# Side-chain swaps in a nanobody against a PTS EIIA protein

The target is the PTS EIIA type-4 domain-containing protein from Faecalibaculum rodentium.

Target sequence: MIRVVLTGHGTWASGAKAGLDMVAGERDCLQAVDFDGDTNSLTLRLKEVLDGTDPVFVFCDLAGGTPFQVAALTCRGRDNAWILAGASQPMLLEILPMLESGQDPADLMQTAMRAGHDGIRLLSLTGQK

Starting nanobody, numbered sequentially: QVQLQESGGGLVQPGGSLRLSCSASGSITSDFILGWYRQALGKQRELVANIFSGGSTIYIDSVKGRFTISRDNAKNMVYLQMNSLKPEDTAVYFCNALDLSVFIGGRSKDYWGQGTQVTVSS

All structures and changes in binding described here are computed predictions, unchecked by experiment.

## Candidate 1

Q: What does I33Q/G105I do to the starting nanobody, the first template?

A: It is predicted to weaken binding. Binder I33 in CDR1 rests against target Q69, while binder G105 only grazes the surface. The candidate cannot be placed reliably, so the cause is unclear.

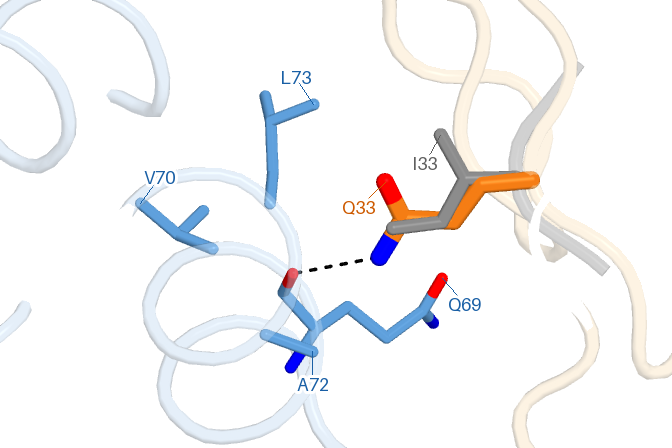
I33Q, with the old side chain gray, the new one orange, and target Q69, V70, A72 and L73 blue. Each close-up shows one of several predicted models, with close polar atoms joined by dashes; some don't hold up in repeat predictions, and the text doesn't count them.

## Candidate 2

Q: How does T29S/L98W fare?

A: Predicted binding is essentially unchanged, so the template stays. Binder position 29 makes no lasting contact. In CDR3, W98 keeps target R76 but trades target L73 for A72. Elsewhere, binder S56 gains packing and S53 loses a backbone hydrogen bond, so the changes may cancel.

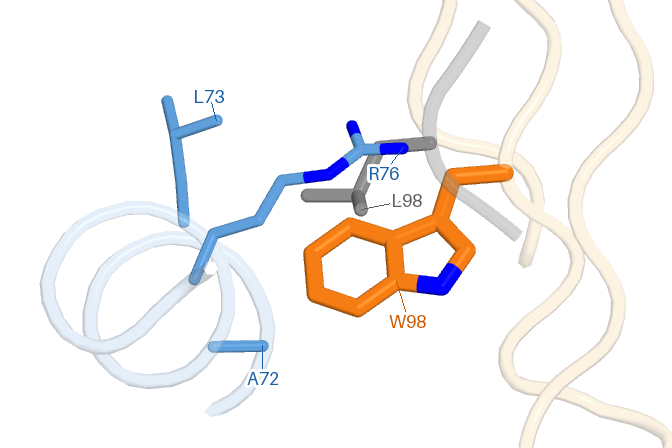
L98W beside target A72, L73 and R76.

## Candidate 3

Q: What follows from L100V/D110Y in CDR3?

A: The modelled interaction gets much weaker. Binder L100 lies against target F68, Q69 and A72, and binder D110 forms a salt bridge with target R76. No dependable pose emerges, but valine's shorter reach or the missing charge could be responsible.

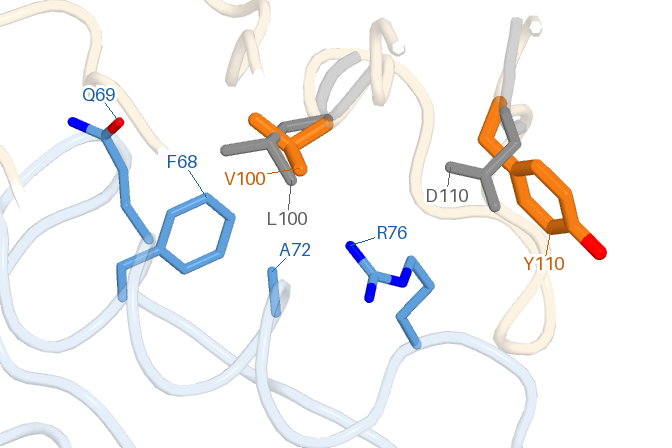
L100V/D110Y with target F68, Q69, A72 and R76.

## Candidate 4

Q: Does F52L in CDR2 help or hurt?

A: This swap is predicted to strengthen binding and enters the template. Phenylalanine touches target T39, Q69, V70 and L73, whereas leucine keeps only Q69. Lost contacts do not explain the gain, though a smaller hydrophobic side chain may fit more comfortably.

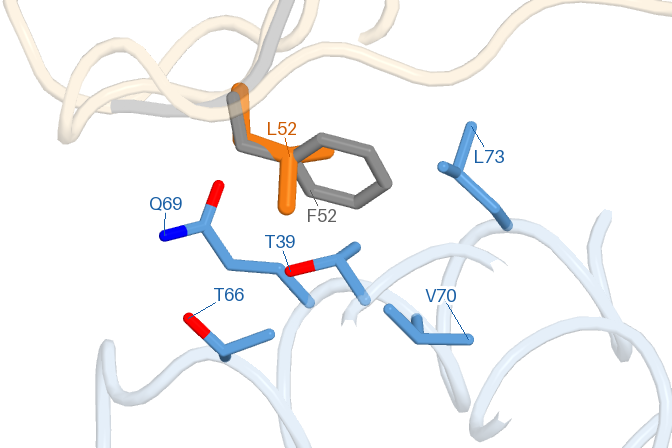
F52L among target T39, T66, Q69, V70 and L73.

## Candidate 5

Q: What is the effect of S53A/L98E?

A: Binding is predicted to weaken. Without its hydroxyl, binder position 53 holds target Q69 by the backbone hydrogen bond alone. Binder E98 gains a salt bridge to target R76 but gives up leucine's packing against target L73 and R76. The charge pair apparently cannot offset these losses.

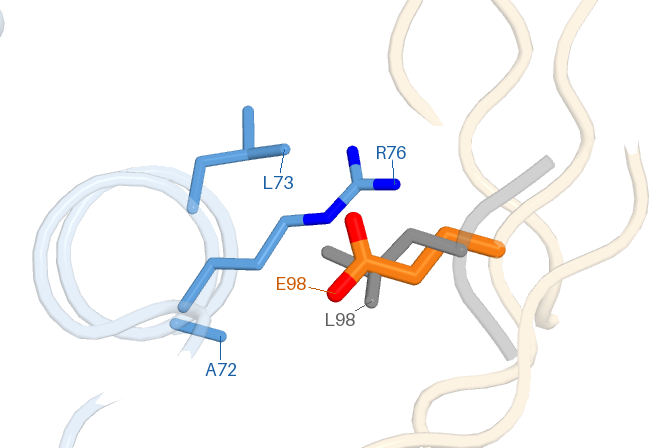
L98E near target A72, L73 and R76.

## Candidate 6

Q: How does L52N/L98F compare with the template?

A: Its modelled interaction is far weaker. In the template, binder L52 leans on target Q69, and binder L98 on target L73 and R76. One swap adds polarity and the other bulk, but without a trustworthy pose this candidate cannot separate their effects.

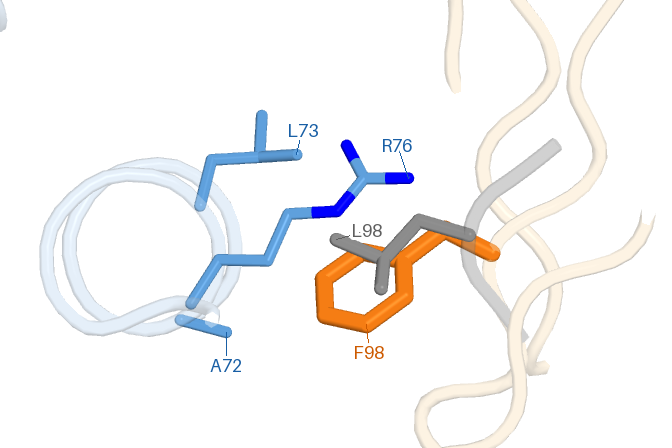
L98F with target A72, L73 and R76.

## Candidate 7

Q: What happens with N50L/L100T?

A: The pair is predicted to weaken binding greatly. Binder position 50 still meets target L73, but binder L98 loses that contact. Binder T100 hardly reaches target Q69 and A72, where leucine packed. Lost packing plausibly outweighs a new hydrogen bond from binder S53 to the backbone of target G64.

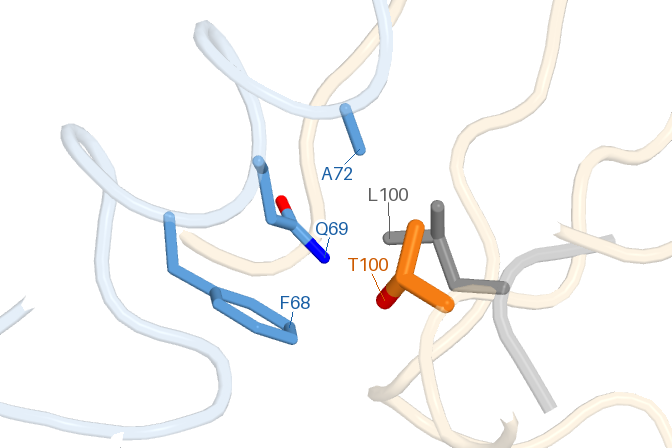
L100T beside target F68, Q69 and A72.

## Candidate 8

Q: Which way does D31I/L98F move binding?

A: The modelled interaction gets stronger, and both swaps join the template. Binder I31 packs against target Q69, where aspartate had no stable contact. Binder F98 keeps target L73 and R76 and adds A72. Either added hydrophobic contact could help, and L52N now looks the likelier problem in candidate 6.

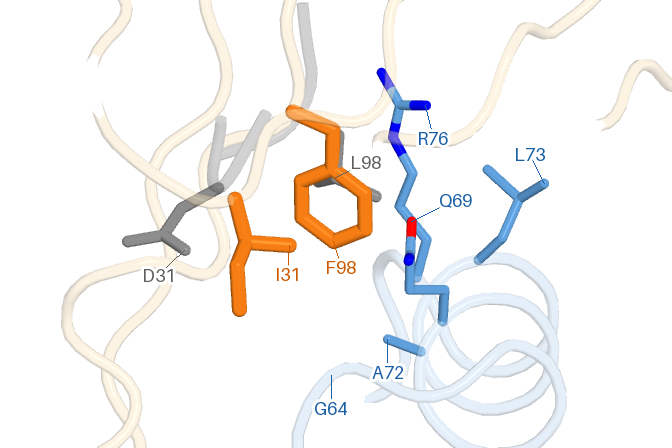
D31I/L98F with target G64, Q69, A72, L73 and R76.

## Candidate 9

Q: What does L52A/G55N do in CDR2?

A: Predicted binding weakens sharply. Binder position 55 stays off the target, while binder A52 touches target G64 and Q69 in a shifted pose. Despite new contacts from binder S56 and I58, S53 loses its hydrogen bonds to target Q69, and binder I33 leaves target L73. Leucine's bulk may hold the loop in register.

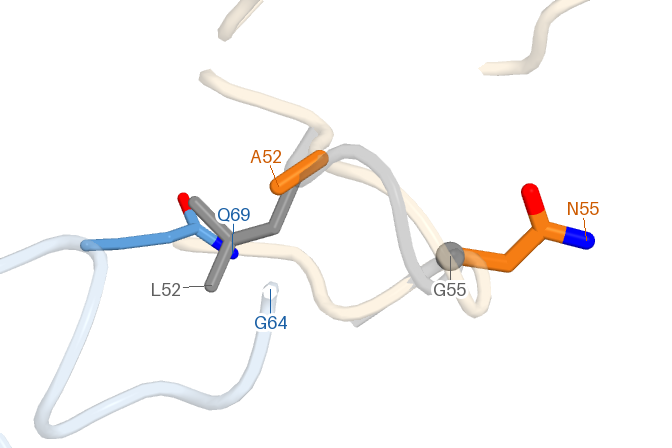
L52A/G55N near target G64 and Q69, with the old binder laid onto the new pose.

## Candidate 10

Q: How does the template respond to I31N/I58T?

A: The modelled interaction gets weaker. Binder position 31 loses its packing against target Q69, and binder T58 only brushes target T39 and T43, where isoleucine sat. Both swaps remove hydrophobic surface, so either could account for the decline.

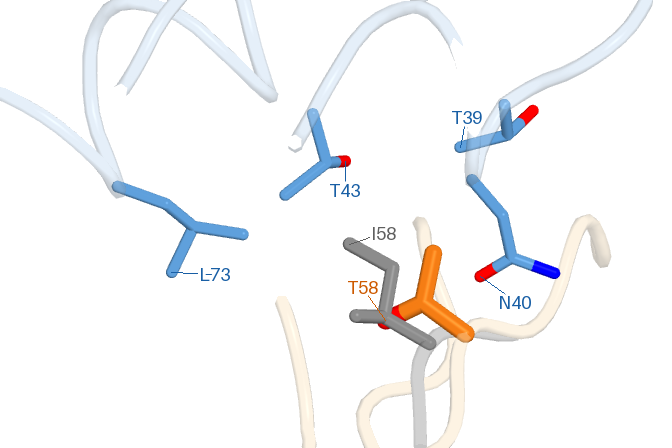
I58T with target T39, N40, T43 and L73.

## Candidate 11

Q: What comes of S56D/S108P?

A: It is predicted to strengthen binding and becomes the template. In CDR2, D56 keeps serine's packing against target T39 and adds hydrogen bonds to target T39 and T66. A carboxylate suits threonine hydroxyls, though binder P108, with no regular contact, might also contribute by stiffening CDR3.

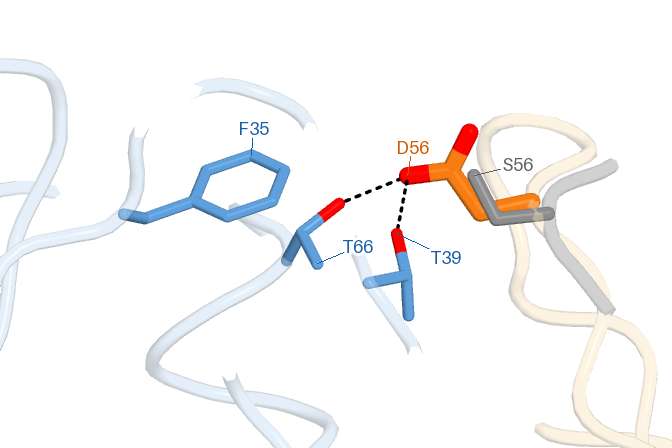
S56D beside target F35, T39 and T66.

## Candidate 12

Q: Does T29S/F103R change anything?

A: The modelled interaction strengthens, and both swaps are carried forward. Neither binder position touches the target consistently in the template or the candidate, so the contacts leave this gain unexplained.

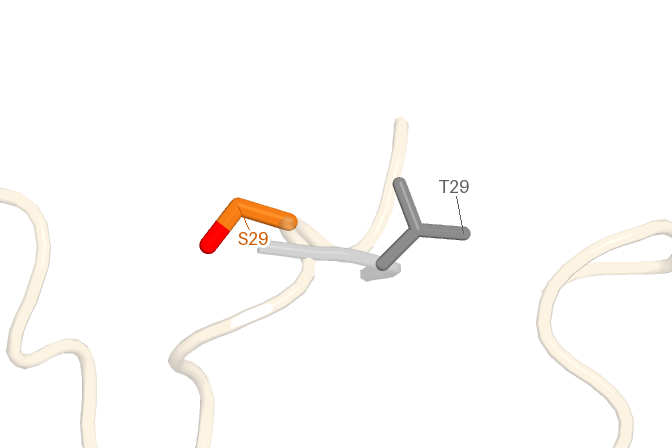
T29S, with no target residue close enough to draw.

## Candidate 13

Q: What is the result of L52G/S53R?

A: A large loss of binding is predicted. Binder G52 lacks leucine's packing against target T66 and Q69, and binder R53 loses serine's hydrogen bonds to target Q69. The pose moves, and binder I31, I33 and N50 lose contacts too, suggesting that this part of CDR2 positions its neighbours.

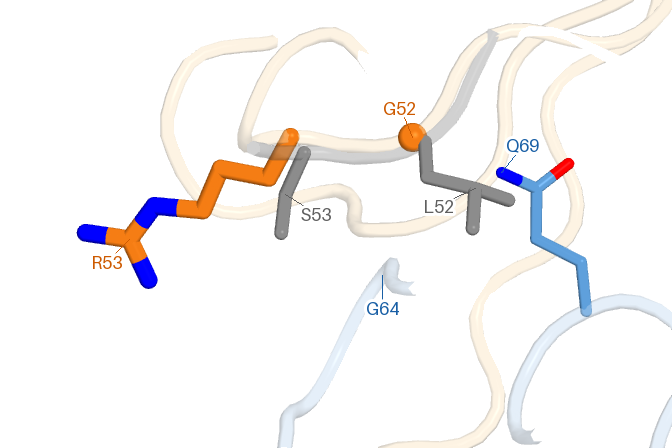
L52G/S53R near target G64 and Q69, with the old binder overlaid on the new pose.

## Candidate 14

Q: How does I33Y/D56N perform?

A: The modelled interaction becomes much weaker. In the template, binder I33 sits against target Q69 and L73, and binder D56 hydrogen-bonds to target T39 and T66. Tyrosine may crowd its site, or neutral asparagine may bond less well, but no reliable structure settles this.

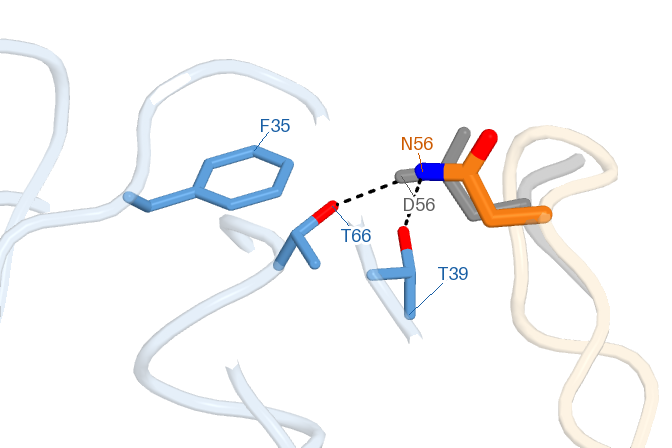
D56N with target F35, T39 and T66.

## Candidate 15

Q: What about I58V alone?

A: This swap is predicted to weaken binding. Binder I58 rests on target T39, which valine, one carbon smaller, only skims. Since valine is also hydrophobic, reach seems to matter here, consistent with threonine in candidate 10.

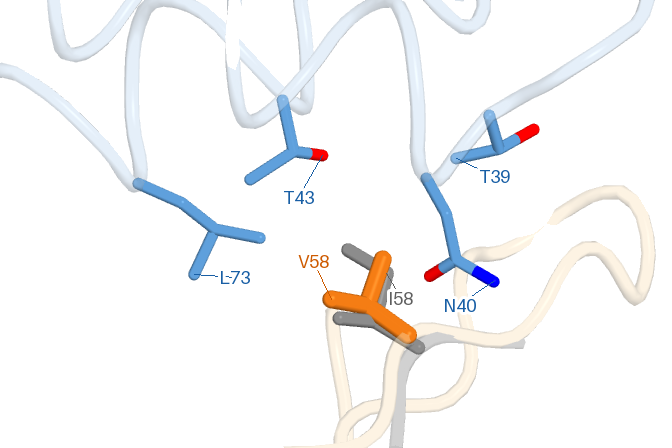
I58V near target T39, N40, T43 and L73.

## Candidate 16

Q: Where does L52R/D110K lead?

A: Predicted binding falls steeply, and no credible pose is found. Binder position 52 puts a long, charged side chain where leucine met target T66 and Q69. Binder K110 replaces the salt-bridge partner of target R76 with a like charge. Either could disrupt the interface.

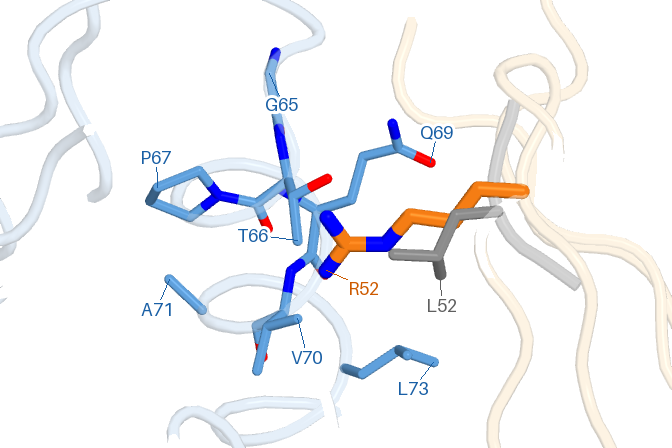
L52R laid onto the earlier design's pose, near target T66, Q69, V70 and L73.

## The final design and what the target favors

Candidate 12 is the best overall. It carries T29S/D31I/F52L/S56D/L98F/F103R/S108P and is predicted to bind far more strongly than the starting nanobody.

Final sequence: QVQLQESGGGLVQPGGSLRLSCSASGSISSIFILGWYRQALGKQRELVANILSGGDTIYIDSVKGRFTISRDNAKNMVYLQMNSLKPEDTAVYFCNAFDLSVRIGGRPKDYWGQGTQVTVSS

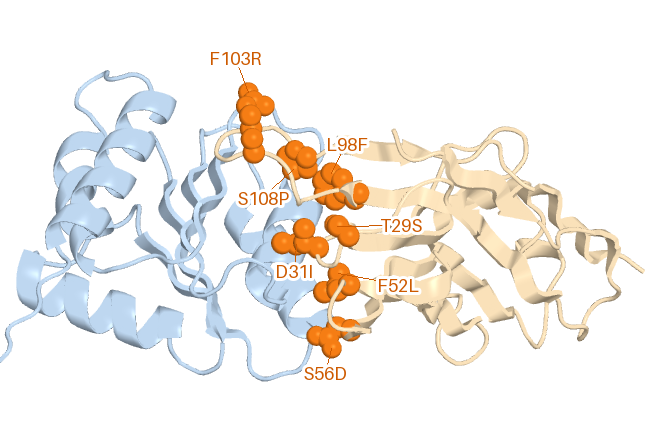
The final complex, with the target pale blue, the binder pale orange and side chains that differ from the start as orange spheres.

The predictions favor hydrophobic side chains over the target surface around Q69, A72 and L73: isoleucine at binder positions 31 and 33, leucine at 52 and 100, and phenylalanine at 98. Binder I58 extends this packing to target T39. Only the preferences at 52 and 58 rest on isolated swaps.

Around that patch, the predictions favor matched polar partners: binder S53 for target Q69, binder D56 for target T39 and T66, and binder D110 for target R76, which also hydrogen-bonds to the binder's unvaried Y37 and N96.

They disfavor candidates that shorten binder 58 or 100, make 52 tiny or polar, put glutamine or tyrosine at 33, or remove the hydroxyl at 53 or the negative charge at 56 or 110.